# Substitutions in a minibinder against a Sphingomonas PEP-CTERM domain protein

The binder covered a surface of short strands and loops on a PEP-CTERM domain protein from Sphingomonas. Exposed phenylalanines lay there among glycines, asparagines and charged residues of both signs, and the 76-residue minibinder met them with three strands and nearby loops.

Target sequence: MTKLMSILAGMMLLVPSGSHAATLYAGYAGGNGNDGVMFNLASTSGFLLQSFDIHADFGTFDYRVYHHAGGVDAAIADPAAWTLIGSFDALTTAGEGIGTTLDLTDLLLSAGTHGFYITDGGAFSVRYSNSSEAPGTALASSGPVTLQVGYGADAFGGIVPSRAFNGSVTFAAVPEPAAWAILTIGFGAAGGALRRRRGQAALRAA

Starting binder sequence: MVVPEEIKEELKKKARQNKDFAKYKDEDFKFRVAQLPNGDYFLSVKVRNPDEPNEFITWGEYIIRDGKIVEEEIYI

Computed backbone of the complex, before any changes:
């Protein structure tokens, strides 16, 4: 039935009508920095991660964004555990007090804790702030997503605890994903995350 | 296009007047240079954190025009 097929197609096109971009702000207090910052996003529901705005020295740098499902602490001692999710070469930053956008290929993430590492590969351009709170402490929230106090890092090492990410996180809340549905859409388990190009091999590549 | 080396040496000498940085060697400083759209140069000066030797903190930021500091902001 032509009308029934049109109704089904229309119903499928109407499914995420509540998916609007939201922005979690962490501010630009600065004061400290390294070549990278590690932090968690913890979420009570599935979400579509879209971009980071970072706080950086003014200049032109190469940036890499890494992800680890389960959070920073599960990957902090193992550089091979990180999955590359974004590469930004010769990016001119906006400098102090202004966000520089790292626009990712949208990444569908499940509820739970997700670790991120944003690095310039040794140029020491990434700015962040000191925190009096332990890593994992809630820093800021927007809807289901909470940004946590994290770490400064140098080449996947040189770990400095209790550093607060500066910038913002842009994401869309996904109104209907059950954990099973997210895993099905998200390519079932870690396989999809591990297949993001040469992300795992690129951890050692400059 | 380059920030003159004498400016970098002057800024290291100034930083060493602080007791926390008095014995800093050249490797304890980092300089970041970028050219702005109007042709001026941006210079960021970082010093090794005395409490976390794997970390560099921002000392200050400068605008350089015609080989001279024309603006500065000091963070430490």
């Amino acid at each position: 039935m032509t009308k029934l097929m049109s109704i089904l197609a229309g119903m499928m096109l109407l499914v995420p009508s509540g998916s609007h971009a939201a922005t979690l702000y962490a501010g630009y207090a600065g004061g400290n920095g390294n070549d990278g910052v590690m932090f968690n996003l913890a979420s009570t529901s599935g979400f579509l991660l879209q971009s980071f705005d970072i706080h950086a020295d003014f200049g032109t740098f190469d940036y890499r964004v890494y992800h680890h499902a389960g959070g920073v602490d599960a990957a902090i001692a193992d550089p091979a555990a990180w999955t590359l999710i974004g590469s930004f070469d010769a990016l001119t930053t906006a400098g102090e007090g202004i966000g520089t956008t790292l626009d990712l290929t949208d990444l569908l993430l499940s509820a739970g804790t997700h670790g991120f590492y944003i690095t310039d590969g040794g140029a020491f351009s990434v700015r962040y702030s000191n925190s009096s709170e332990a890593p994992g402490t809630a820093l800021a929230s927007s809807g289901p997503v909470t940004l946590q106090v994290g770490y400064g890092a140098d080449a996947f090492g040189g770990i400095v605890p209790s550093r607060a990410f500066n910038g913002s996180v842009t994401f869309a809340a996904v109104p209907e994903p059950a954990a099973w549905a997210i895993l099905t859409i998200g390519f079932g388990a870690a396989g999809g995350a591990l297949r993001r190009r040469r992300g795992q091999a690129a951890l050692r590549a400059a | 296009m380059v920030v003159p080396e004498e400016i970098k040496e002057e800024l290291k000498k100034k930083a060493r007047q602080n007791k926390d940085f008095a014995k800093y060697k050249d490797e304890d400083f980092k300089f970041r240079v970028a050219q702005l759209p109007n042709g001026d140069y941006f210079l960021s000066v970082k010093v090794r954190n005395p409490d976390e030797p794997n970390e560099f903190i921002t000392w200050g930021e400068y605008i350089i025009r015609d080989g001279k500091i024309v603006e500065e902001e000091i963070y430490i």

All structures and binding outcomes described here were computed rather than measured. Each candidate was compared with the parent sequence, meaning the best design up to that point. Substitutions always refer to the binder.

## S44K/I57F/Y75E

The complex bearing S44K/I57F/Y75E was predicted to be looser than that of the parent sequence. Ser44, on the binder's second strand, had made no steady contact, Ile57 on the third had packed against target Asn32, and loop residue Tyr75 had hydrogen-bonded to target Glu96. The candidate could not be placed reliably. Glu75 might have repelled Glu96, but the three effects could not be separated.

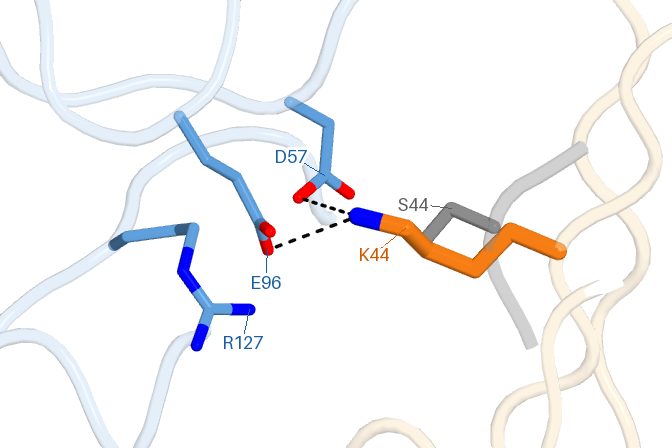
S44K near target Asp57, Glu96 and Arg127, with the old side chain gray, the new one orange and target residues blue. Only one of the repeated predictions is pictured each time, with dashes for its possible hydrogen bonds; some don't hold up in repeat predictions, and the text doesn't count them.

## E55S

In the model, E55S seemed to hurt binding. From a binder loop, Glu55 had hydrogen-bonded to target Asn32 and Tyr128, packed against Tyr128 and Val160, and formed a salt bridge with Arg163. No dependable binding mode emerged with serine, which was probably too short for these partners and lacked the charge.

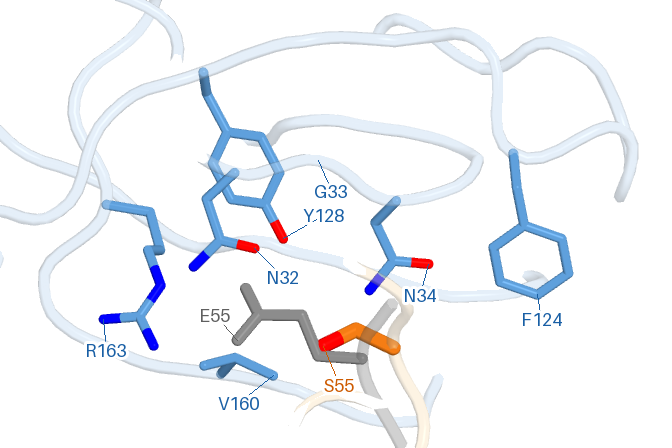
E55S laid onto the earlier design's pose, with target Asn32, Tyr128, Val160 and Arg163.

## E55Q

Relative to the parent sequence, E55Q weakened the predicted association, and the binder's position was again uncertain. Glutamine kept glutamate's length and could still form hydrogen bonds, but was neutral. Taken with the serine result, this suggested that the negative charge facing target Arg163 mattered.

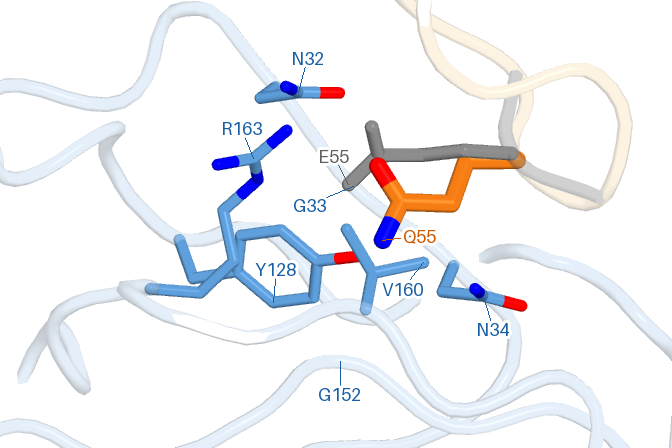
E55Q laid onto the earlier design's pose, with target Asn32, Tyr128 and Arg163.

## R32K/I57T/E61R

For R32K/I57T/E61R, the predicted outcome was a loss of affinity. Arg32, on the binder's first strand, had packed against target Phe61 and Ala123 and hydrogen-bonded to the Ala123 backbone. Binder Ile57 had touched target Asn32, while Glu61, on the third strand, had lain near the like charge of target Glu96. Reversing that charge might have looked helpful, but the candidate gave no trustworthy complex from which to assign a cause.

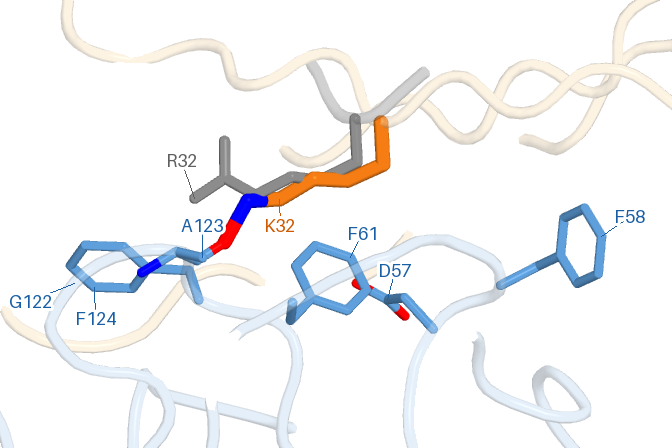
R32K with target Asp57, Phe61, Ala123 and Phe124.

## N54D

N54D probably impaired binding, according to the prediction. Asn54, in a binder loop, had packed against target Gly158, and aspartate left the binding mode unresolved. The two side chains were nearly the same shape, so the added negative charge or the lost hydrogen-bond donor was a plausible cause.

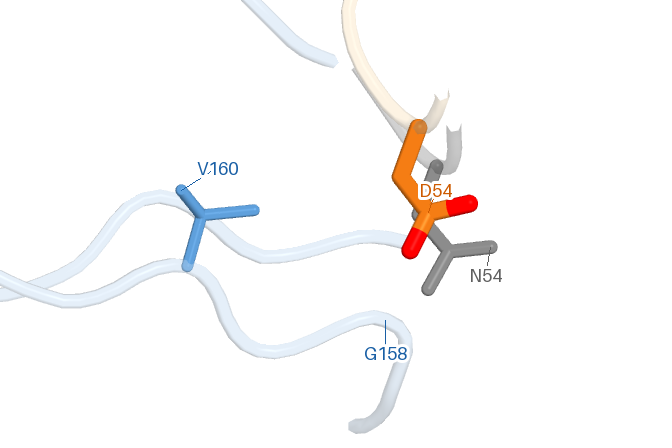
N54D with target Gly158 and Val160.

## F56M

The complex bearing F56M was predicted to be much tighter than that of the parent sequence. Phe56, on the binder's third strand, had packed against target Phe124. Methionine kept this contact and added a backbone-to-backbone hydrogen bond with target Gly33. Its slimmer, more flexible side chain may have let the main chains approach each other.

Elsewhere, binder Arg32 gained a salt bridge with target Asp57, and binder Glu61 no longer lay close to target Glu96. Binder Lys30 stopped packing against Phe124, and Tyr75 lost its hydrogen bond to Glu96. This candidate became the parent sequence.

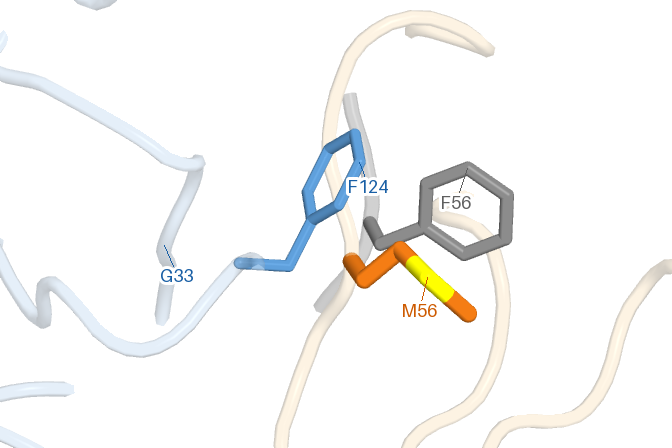
F56M with target Gly33 and Phe124.

## K46L/T58S/E61N

By computation, K46L/T58S/E61N appeared to hurt binding severely. Lys46, on the binder's second strand, had packed against target Asp57 and Phe124 and formed a salt bridge with Asp57; leucine only grazed them. On the third strand, Ser58 exchanged threonine's hydrogen bond to Asp57 for bonds to target Glu96 and Arg127. Asn61 gave up the salt bridge that glutamate by then made with Arg127. Losing both ion pairs probably outweighed the new hydrogen bonds.

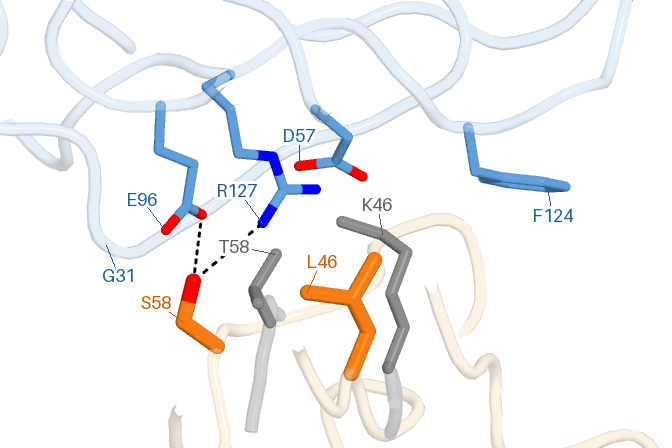
K46L and T58S with target Asp57, Glu96, Phe124 and Arg127.

## I57Y

Compared with the parent sequence, I57Y weakened the modelled association. Tyrosine packed against target Asn32 just as isoleucine had, so the contacts did not explain the loss. Isoleucine's branched side chain may simply have suited the binder's strand better.

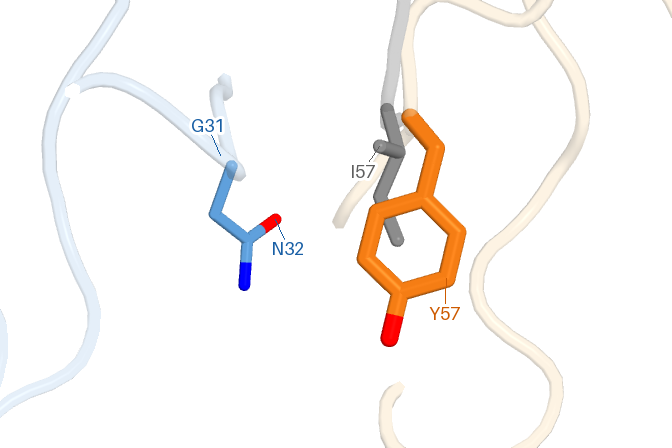
I57Y with target Gly31 and Asn32.

## A34K/N54R/Y75L

The prediction for A34K/N54R/Y75L was a large gain of affinity. On the binder's first strand, Ala34 had touched only target Phe58. Lysine lay along Phe58 and Gly59 and hydrogen-bonded to Thr60, plausibly using both its hydrocarbon stem and its polar tip. Arg54 replaced asparagine's backbone hydrogen bond to target Asn34 with packing on Gly158 and a bond to the Ile159 backbone. Leu75 packed against target Glu96 as tyrosine had, and binder Thr58 gained a hydrogen bond to target Arg127.

The longer side chains seemed to extend the interface onto the target's loops, although no single substitution could be credited. All three joined F56M in the parent sequence.

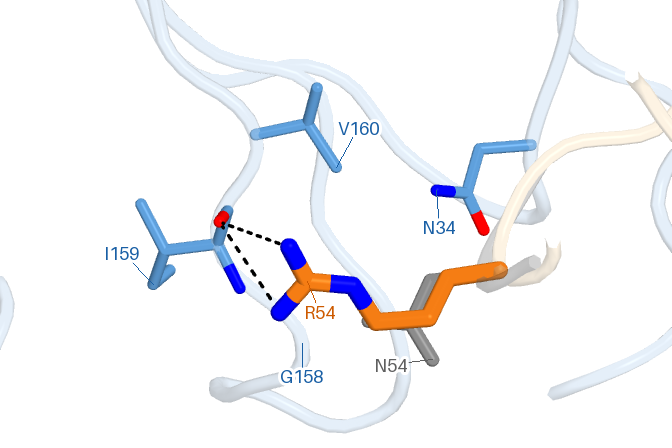
N54R with target Asn34, Gly158, Ile159 and Val160.

## K19P/T58S/G67D

K19P/T58S/G67D was expected to impair binding greatly. Binder loop positions 19 and 67 made no steady target contact before or after. The binder adopted a different pose, in which Ser58 hydrogen-bonded to the target's Gly158 backbone, whereas threonine had bonded to and packed against Arg127. Introducing proline and removing glycine both restrict a backbone, so the loop substitutions could have acted indirectly.

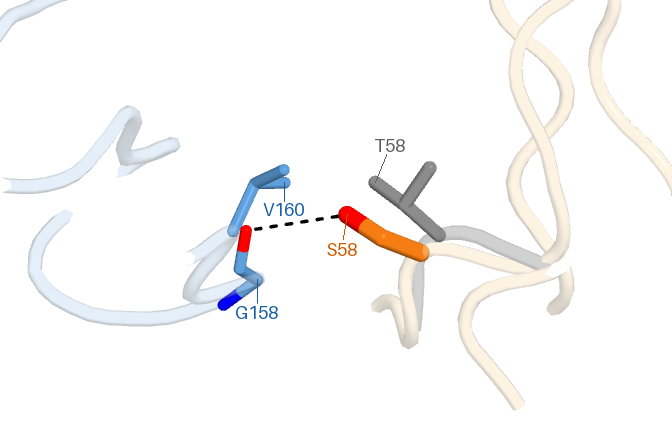
T58S with target Gly158 and Val160, the old binder laid onto the new pose.

## K19P/F42H/T58S

The complex bearing K19P/F42H/T58S was computed to be looser than that of the parent sequence. Phe42, on the binder's second strand, had packed against target Phe58, but the more polar histidine found no steady partner. Binder Leu36 also left Phe58, and Leu75 left target Glu96. Ser58 traded target Arg127 for packing and a backbone hydrogen bond with Gly31, while Pro19 stayed out of contact. Reduced hydrophobic cover on Phe58 probably contributed.

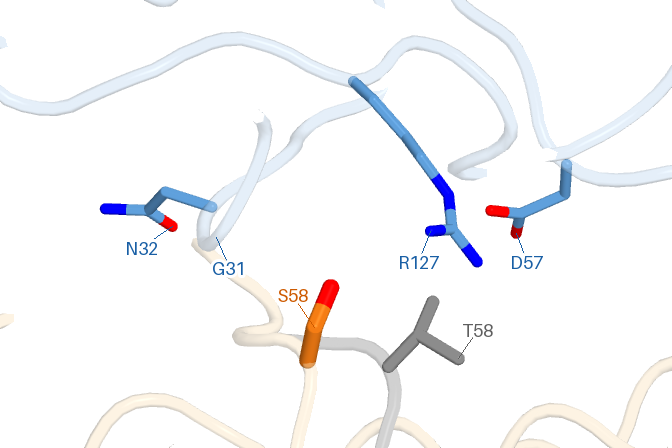
T58S with target Gly31, Asn32, Asp57 and Arg127.

## K46L

K46L alone seemed, in the model, to hurt binding badly. Leucine packed against target Arg127 and removed the like charge beside it, but lost lysine's salt bridge with target Asp57 and its packing on Asp57 and Phe124. Binder Leu36 and Phe42 also came away from target Phe58, and scattered new contacts did not compensate. The ion pair thus appeared to help hold the binder in place, and its loss may account for much of the K46L/T58S/E61N result.

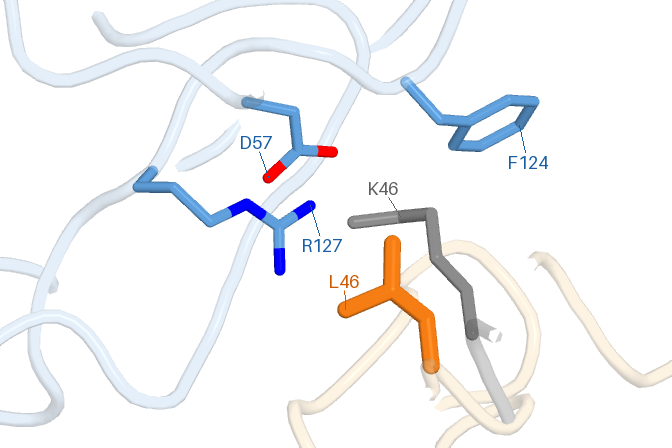
K46L with target Asp57, Phe124 and Arg127.

## K30R

Relative to the parent sequence, K30R left the predicted association essentially unaltered, and it was not adopted. Lys30, on the binder's first strand, had only brushed target Ala123, and arginine touched Gly122, Ala123 and Phe124 just as lightly. Other contacts shifted without net effect: binder Lys46 gained a salt bridge with target Glu96, for example, while binder Thr58 left target Arg127.

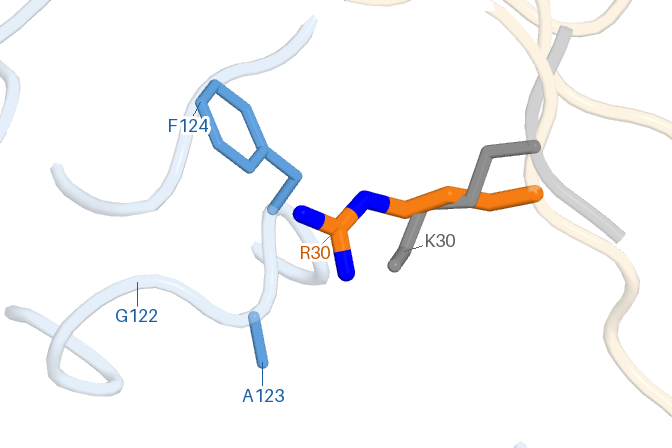
K30R with target Gly122, Ala123 and Phe124.

## R32K/K34H/T58S

For R32K/K34H/T58S, the computed outcome was a large loss of affinity. Binder Lys32 kept arginine's salt bridge with target Asp57, its packing on Phe61 and its bond to the Ala123 backbone, though it no longer packed against Asp57. His34 reproduced lysine's contacts. Ser58 hydrogen-bonded to target Asp57 and Arg127 but lost threonine's packing on Arg127. These modest differences did not readily explain so large a decline.

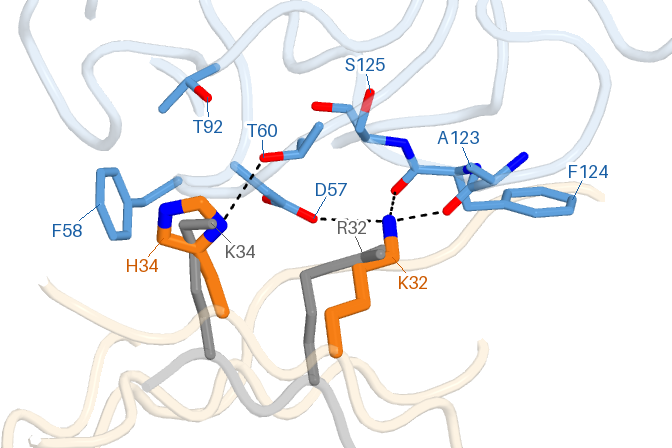
R32K and K34H with target Asp57, Phe58, Thr60, Ala123 and Phe124.

## F42M/E52I/E55M

F42M/E52I/E55M was predicted to impair binding severely, and the binder took a different pose. Met42 packed against target Phe124 instead of Phe58, and loop residue Ile52 lost glutamate's contact with target Val160. Met55 lay against target Phe156, having lost the whole network with Asn32, Tyr128, Val160 and Arg163. This agreed with the earlier losses on removing the charge at position 55, although the other substitutions may have contributed.

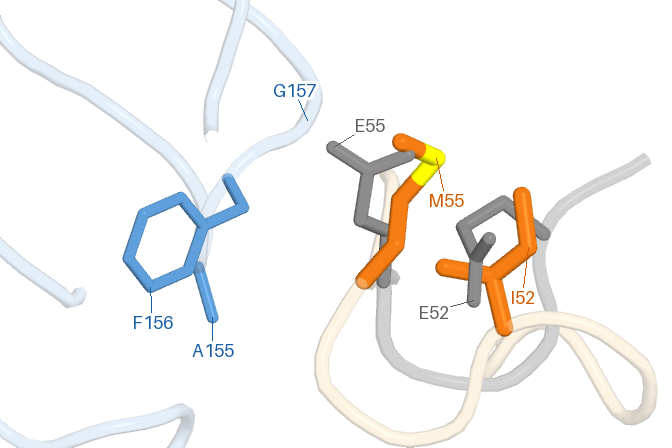
E55M and E52I with target Ala155, Phe156 and Gly157, the old binder laid onto the new pose.

## The resulting design and the target's preferences

The best design carried A34K/N54R/F56M/Y75L. It was predicted to bind far better than the starting design, with a confidently modelled interface.

Final binder sequence: MVVPEEIKEELKKKARQNKDFAKYKDEDFKFRVKQLPNGDYFLSVKVRNPDEPREMITWGEYIIRDGKIVEEEILI

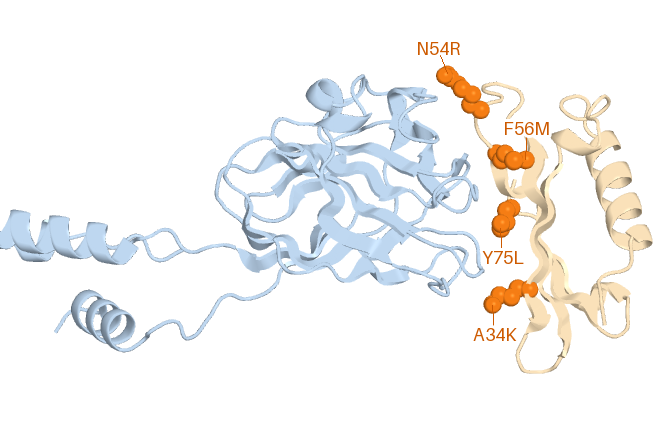
The final complex, with the target pale blue, the binder pale orange and the side chains that differ from the start as orange spheres.

The predictions favored two charged anchors on the binder, both supported by single substitutions: glutamate at position 55, facing target Arg163, and lysine at 46, facing target Asp57. They also favored a flexible hydrophobic methionine at 56 against target Phe124, with its backbone bonded to Gly33, and isoleucine over tyrosine at 57.

Less direct evidence favored hydrophobic binder residues Leu36 and Phe42 over target Phe58, binder Arg32 beside target Asp57, and long basic side chains at 34 and 54 reaching the target's loops. Binder Thr58 and Glu61 met target Arg127, while position 30 accepted either lysine or arginine.

The predictions argued against neutralizing either anchor or placing aspartate at 54. Serine at 58 and lysine at 32 appeared only in poorer candidates, but neither was tested alone.